Target, a DinB-like domain-containing protein from Pedobacter: MESKLDWGVIKELKQSIYGDAWHGPSILQQLQFVEPSFAFKYRFFPSHSIAEIVLHLVAWTEEVNSRLLGAVAKQPVLGDWPTVENSFPTLNTQPNLVWDKIKFDCQVSLSELVRVVEQLSPLDWVQPVQEELPVTQPMSKEELLYGFVQHQAYHSGQIGLLIKSFTI

Starting nanobody, numbered sequentially along its chain: EVQLVESGGGLVQAGGSLGLSCSASGLTFEDYSMGWYRQAPGKQREFVARIYSGGGILYADTVKGRFTISRDNAKNTVYLQMNSLKPEDTAVYYCSSKPKSRLRYWGQGTLVTVSS

Structure prediction before any mutation:
């Protein structure tokens, strides 16, 4: 009898992306409440804008996809906190156009993650993430995905507070 | 500046085959994942296939076993071999490239029409 581990974590992931998440709106639902006029604004020092938080989530979504498919884990050193400048260094485009592109990129990356997790077998989930150097406690792919869901909820909370700060 | 240019689209009969290619410039090709999406008239753009820089490959369920994605890093080119084509494969096919720290790049698209 195959394990039901992938059912539970896949459900958690989908709820965190598409809704309804246990805590409230999912990440994609939240992004619909973000006006372009405040997506790039800073509220607290030192802090990140909503756009930077979303780009950070996208960078980690791409890294998680790679790890789940067997790539050697890499720290996204230059992209851990990508700035708007790093994302479109040559463009002085309207904020609404840039924000639409960021939202679309987020949707694309998250939908690809859902496809990856739906295609993994129960045996894949117990395999360790490939590390560049030996580690004493290698993380399983299942543990990686639960960590991703927790990371997304953490930043969803930050985005929620920022949205309220600009709409009250 | 990154540019992605698709080629190979055209008209083909159901059951036939067609090969698409996408030439990339302005990027370090081997470091980026490359993929294909498609958009039929009146529908949302949908995932077809992706090949990651680390070697992983992902297909949409609707194309598994019929389509093959591959890359040639020396030519900065990604390919999509499409076999056993069906009328529902009719769409504009878009090449994409995703750097982790930057927005995804898209080509202009190439039309594939599969007649019954």
């Amino acid at each position: 009898m195959e394990s039901k581990l992938d059912w539970g974590v896949i459900k958690e992931l989908k709820q965190s992306i598409y809704g309804d998440a246990w805590h409230g709106p999912s990440i994609l639902q939240q992004l619909q409440f973000v006006e372009p006029s405040f997506a790039f604004k800073y509220r607290f020092f030192p802090s990140h804008s909503i756009a930077e938080i979303v780009l950070h989530l996208v960078a980690w979504t791409e890294e998680v996809n790679s790890r789940l498919l067997g790539a050697v884990a890499k720290q996204p050193v230059l992209g851990d906190w990508p700035t708007v400048e790093n994302s479109f260094p040559t463009l002085n485009t309207q904020p609404n156009l840039v924000w639409d592109k960021i939202k679309f990129d987020c949707q694309v990356s998250l939908s690809e993650l859902v496809r990856v997790v739906e295609q993994l077998s129960p045996l894949d989930w117990v395999q360790p993430v490939q590390e560049e150097l030996p580690v004493t406690q290698p993380m399983s792919k299942e543990e990686l995905l639960y960590g991703f869901v927790q990371h997304q909820a953490y930043h969803s909370g930050q985005i929620g507070l920022l949205i309220k700060s600009f709409t009250i | 500046e990154v540019q992605l240019v698709e080629s190979g689209g055209g008209l083909v009969q159901a059951g036939g085959s067609l090969g698409l290619s996408c030439s990339a410039s302005g990027l370090t090709f081997e470091d980026y994942s490359m993929g294909w999406y498609r958009q039929a008239p009146g529908k949302q753009r949908e995932f077809v296939a992706r090949i990651y820089s680390g070697g992983g490959i992902l297909y949409a369920d609707t194309v598994k076993g019929r389509f093959t994605i591959s890359r040639d890093n020396a030519k900065n080119t990604v390919y999509l071999q499409m076999n056993s084509l069906k009328p529902e494969d009719t769409a504009v096919y878009y090449c994409s490239s995703k750097p982790k720290s930057r927005l995804r790049y898209w080509g202009q698209g190439t039309l594939v029409t599969v007649s019954s």

All structures and effects of edits described here come from computational prediction, and none has been measured.

## Round 1: position 101

The CDR3 edit p.Ser101Phe gives a better predicted binder, which becomes the incumbent. Serine hydrogen-bonds to the backbone of target Gly79, whereas phenylalanine lies against target Ala59, Asp80, Trp81 and Pro82. Burying the ring probably outweighs the polar contacts lost. Nearby, binder Lys100 switches its salt bridge from target Glu63 to Asp80.

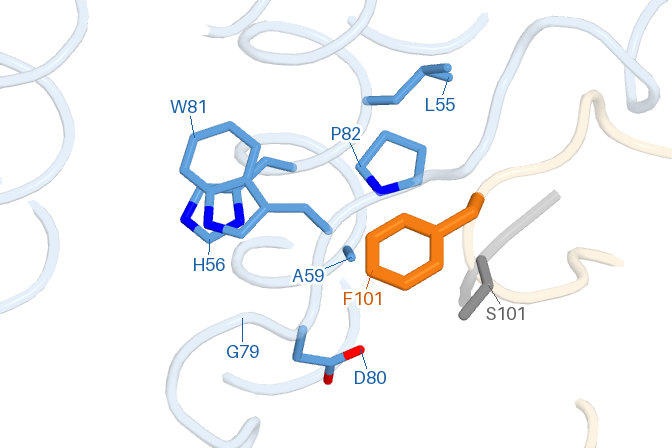
The site of p.Ser101Phe, with the old side chain gray, the new one orange and target residues, including Ala59 and Gly79 to Pro82, blue. The close-ups each come from a single predicted structure, whose polar contacts are dashed; the text follows the consensus of the predictions, so the two can differ.

## Round 2: position 50

With p.Arg50Phe in CDR2, the design is a poorer predicted binder, and the incumbent stays. Arginine rests against target Glu112 and forms a salt bridge with it, while phenylalanine only grazes it. A neutral ring seems a poor partner for this carboxylate.

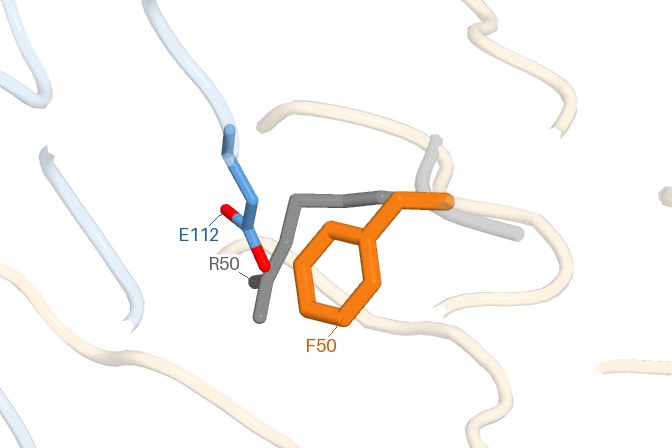
The edit p.Arg50Phe beside target Glu112.

## Round 3: position 99

The edit p.Pro99Glu in CDR3 yields a better predicted binder and is carried forward. Neither residue contacts the target consistently, so direct contacts do not explain the gain. Removing proline may let the loop settle differently: binder Lys100 now lies against target Ala59 and Glu62, and its salt bridge returns from Asp80 to Glu63.

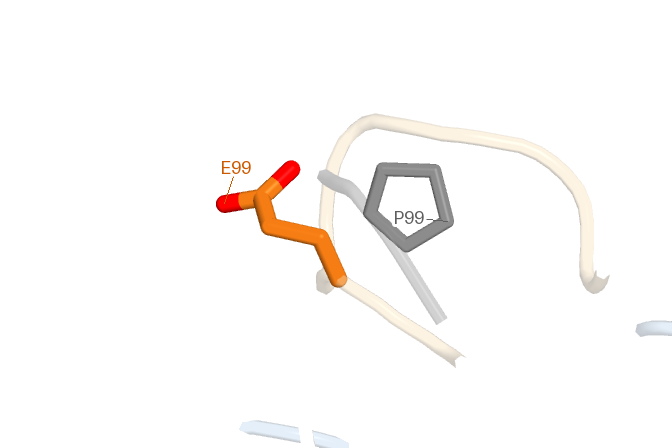
The edit p.Pro99Glu, with no target residue close enough to draw.

## Round 4: position 100

Introducing p.Lys100Pro in CDR3 makes a far poorer predicted binder, which is set aside. Lysine runs along target Ala59, Glu62 and Glu63 and pairs its charge with Glu63. Proline hardly reaches these residues, and binder Phe101 also loses contact with target Pro82. This acidic stretch of helix appears to favor a long, positive side chain.

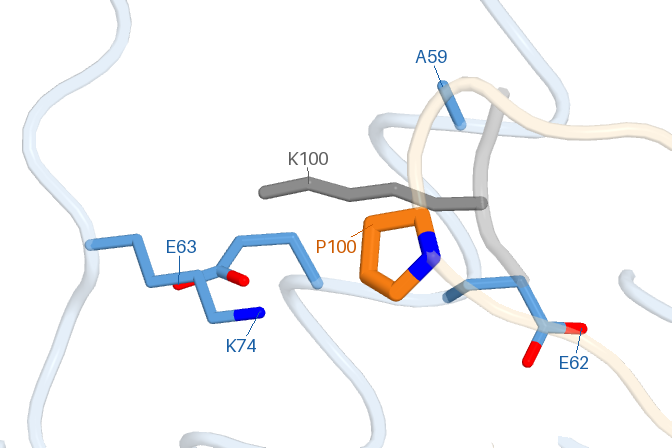
The edit p.Lys100Pro with target Ala59, Glu62, Glu63 and Lys74.

## Round 5: position 52

The CDR2 variant p.Tyr52Arg is a much poorer predicted binder than the incumbent and is dropped. Tyrosine sits against target Asn65 and Leu69, a surface that may suit a flat ring more than a flexible, charged chain. The variant cannot be placed reliably on the target, so the arginine's contacts are unknown.

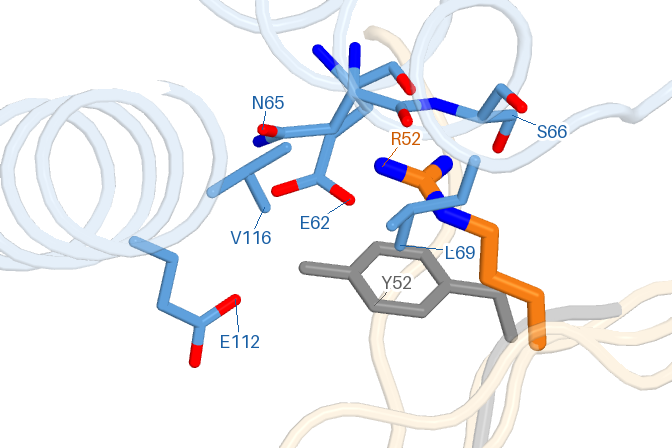
The p.Tyr52Arg variant laid onto the incumbent's pose, with target residues including Asn65 and Leu69.

## Round 6: position 102

After p.Arg102Tyr in CDR3, the design is a comparable predicted binder, and the incumbent is retained. Arginine hydrogen-bonds to the backbone of target Asn86, whereas tyrosine only brushes target Asn86 and Asp105. That hydrogen bond apparently contributes little.

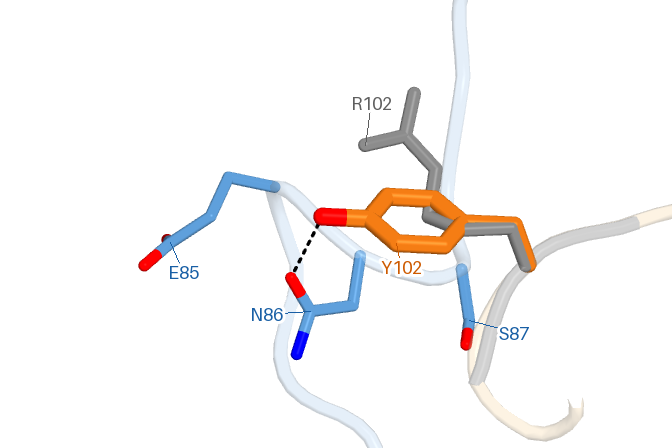
The edit p.Arg102Tyr near target Glu85, Asn86 and Ser87.

## Round 7: position 59

The CDR2 edit p.Tyr59Gln leaves predicted binding about the same and is not adopted. Both residues hydrogen-bond to target Gln119 through their own backbone, which plausibly explains why the side chain matters little.

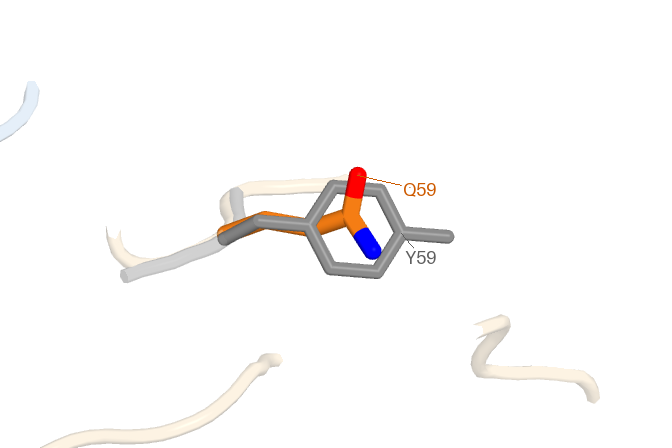
The edit p.Tyr59Gln, with no target residue near enough to show.

## Round 8: positions 100, 102 and 103

Together, p.Lys100Asn + p.Arg102Leu + p.Leu103Tyr produce a far poorer predicted binder, and none is kept. In the incumbent, Lys100 pairs with target Glu63, Arg102 bonds to the backbone of target Asn86, and Leu103 nestles among target Phe88, Lys101, Ile102 and Asp105. The variant has no dependable modelled placement. Losing the binder's lysine is a plausible cause given round 4, but the edits cannot be separated here.

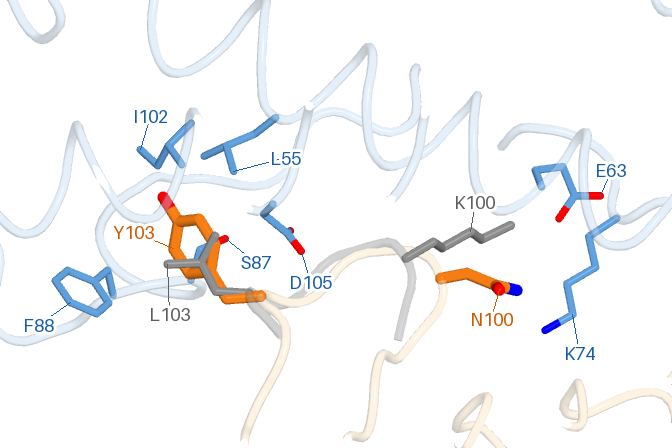
The edits p.Lys100Asn + p.Leu103Tyr laid onto the incumbent's pose, with target residues including Glu63, Phe88 and Asp105.

## Round 9: positions 52, 57 and 103

The combination p.Tyr52Phe + p.Ile57Leu + p.Leu103Pro is a better predicted binder and takes over as the incumbent. Binder Phe52 keeps the contacts with target Asn65 and Leu69, suggesting that the hydroxyl is dispensable. Where binder Ile57 only skims target Leu69, Leu57 makes a backbone hydrogen bond to target Gln119. Binder Pro103 gives up leucine's contacts with target Lys101, Ile102 and Asp105 and sits against Ser87 and Phe88, perhaps also stiffening CDR3. No single edit can be credited.

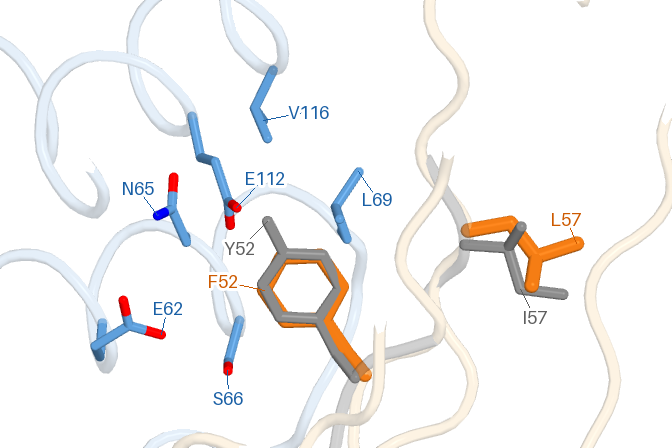
The edits p.Tyr52Phe + p.Ile57Leu with target residues including Asn65, Leu69 and Val116.

## Round 10: position 104

The CDR3 edit p.Arg104His results in a much poorer predicted binder, so arginine stays. Arginine forms salt bridges with target Glu62 and Asp105, hydrogen-bonds to Ser109 and lies against Val108. Histidine still touches target Val108 and hydrogen-bonds to Asp105, but loses the salt bridges and the Ser109 bond. Shorter and mostly uncharged, it probably cannot link the acidic groups on these helices.

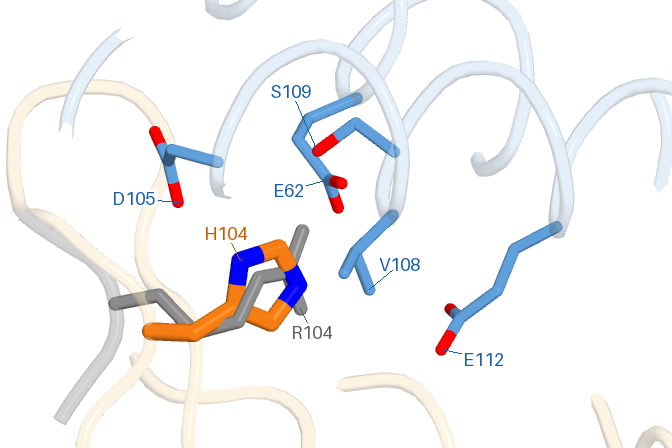
The edit p.Arg104His among target Glu62, Asp105, Val108, Ser109 and Glu112.

## Round 11: positions 52, 56 and 57

With p.Phe52Leu + p.Gly56Arg + p.Leu57Tyr, the nanobody is a far poorer predicted binder, and the incumbent stands. The variant adopts a different pose, in which none of the edited CDR2 residues holds a lasting contact. The ring against target Asn65 and Leu69 is gone, as is the backbone bond to target Gln119. Arginine might also crowd the spot where binder Gly56 approaches target Leu69, although the individual effects are unresolved.

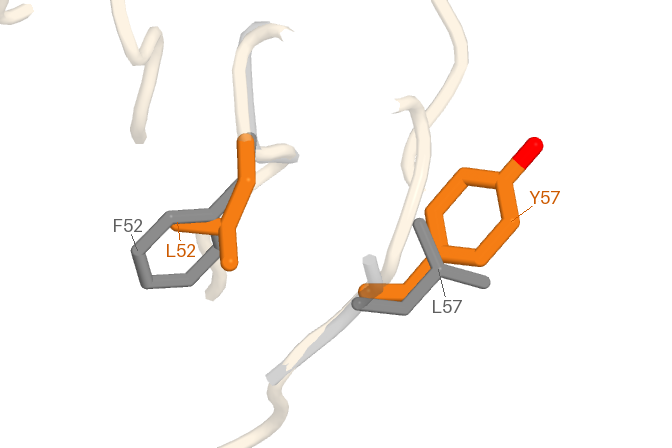
The edits p.Phe52Leu + p.Leu57Tyr, with the old binder laid onto the new pose and no target residue close enough to draw.

## Round 12: positions 58, 100 and 103

Combining p.Leu58Phe + p.Lys100Ser + p.Pro103Val gives a much poorer predicted binder, which is discarded. The incumbent sets Leu58 against target Arg115 and Val116, pairs Lys100 with target Glu63, and rests Pro103 on target Ser87 and Phe88. No trustworthy pose emerges for the variant, so its contacts cannot be compared. The missing lysine is again a suspect, though either other edit may contribute.

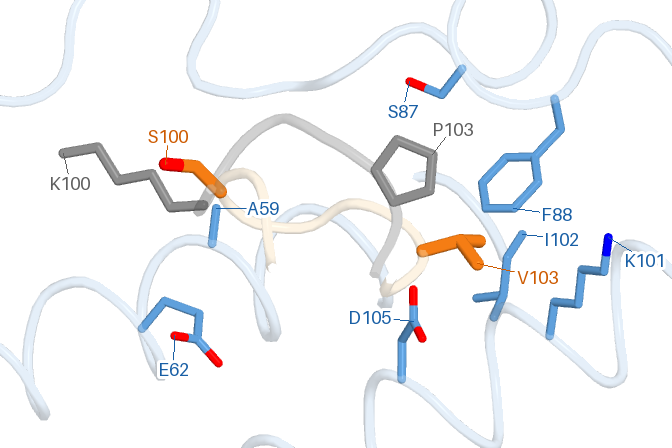
The edits p.Lys100Ser + p.Pro103Val laid onto the incumbent's pose, with target residues including Ala59, Glu62, Ser87 and Phe88.

## Round 13: positions 52, 56 and 100

The variant p.Phe52Tyr + p.Gly56Ala + p.Lys100Pro is a far poorer predicted binder and does not replace the incumbent. Binder Tyr52 keeps target Leu69 but loses Asn65, while Ala56 meets Leu69 more fully than glycine does. Binder Pro100 touches target Glu62 and Glu63 but cannot form lysine's salt bridge. A new one between binder Glu99 and target Lys74 does not rescue the design. Proline is the likeliest cause, given its large cost alone in round 4.

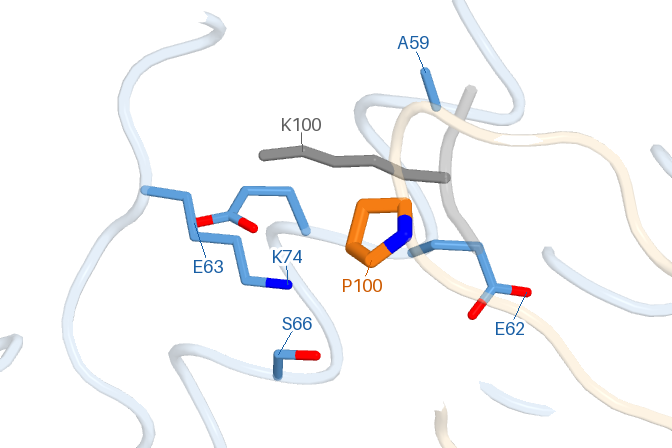
The edit p.Lys100Pro with target Ala59, Glu62, Glu63, Ser66 and Lys74.

## Round 14: position 52

The edit p.Phe52Trp gives a roughly equivalent predicted binder, and phenylalanine is kept. Tryptophan preserves the contacts with target Asn65 and Leu69 and adds Ser66. The site seems to have room for a larger aromatic group without rewarding it.

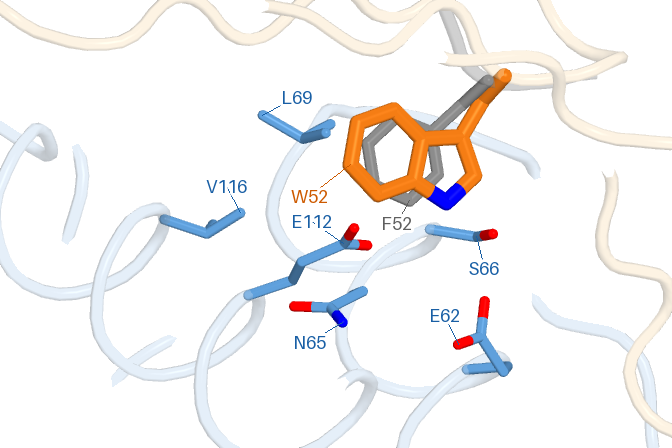
The edit p.Phe52Trp with target residues including Asn65, Ser66 and Leu69.

## Round 15: positions 50, 58 and 101

Applying p.Arg50Tyr + p.Leu58Val + p.Phe101Val leaves a much poorer predicted binder, and the incumbent is unchanged. Binder Tyr50 touches target Glu112 but lacks arginine's salt bridges to Glu62 and Glu112. Binder Val58 retains leucine's contacts with target Arg115 and Val116. Binder Val101 reaches only target Pro82, where phenylalanine covers Ala59, Gly79 and Asp80. Rounds 1 and 2 suggest that the lost ring and charge both matter, but their shares are unknown.

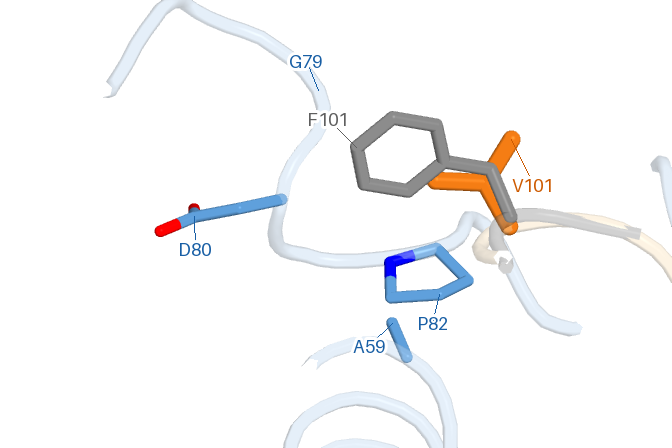
The edit p.Phe101Val with target Ala59, Gly79, Asp80 and Pro82.

## Final design

The best design is the incumbent from round 9, a far better predicted binder than the starting nanobody, with a confidently modelled interface. It carries p.Tyr52Phe + p.Ile57Leu + p.Pro99Glu + p.Ser101Phe + p.Leu103Pro.

Final sequence: EVQLVESGGGLVQAGGSLGLSCSASGLTFEDYSMGWYRQAPGKQREFVARIFSGGGLLYADTVKGRFTISRDNAKNTVYLQMNSLKPEDTAVYYCSSKEKFRPRYWGQGTLVTVSS

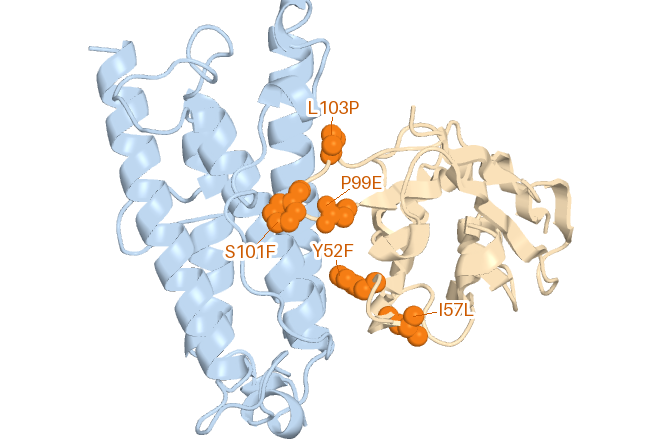
The final complex, with the target pale blue, the binder pale orange and side chains that differ from the start as orange spheres.

## What the predictions favor

The predictions favor long, positive side chains facing the target's acidic helices. Binder Arg50 pairs with target Glu62 and Glu112, binder Lys100 with target Glu63, and binder Arg104 with target Glu62 and Asp105.

Around these charges, they favor phenylalanine at binder position 101, against target Ala59 and the Gly79 loop, and an aromatic ring at position 52, against target Asn65 and Leu69. Glutamate is preferred to proline at binder position 99, probably indirectly. Binder Leu57 and Pro103 are supported only together with Phe52, while positions 59 and 102 tolerate the single edits tried. Binder Leu58 and framework residues Tyr37, Phe47 and Trp106 also contact the target, but none is tested alone.

The changes to avoid, by these predictions, are removing the positive charge at binder position 50, 100 or 104 and giving up the ring at position 52 or 101.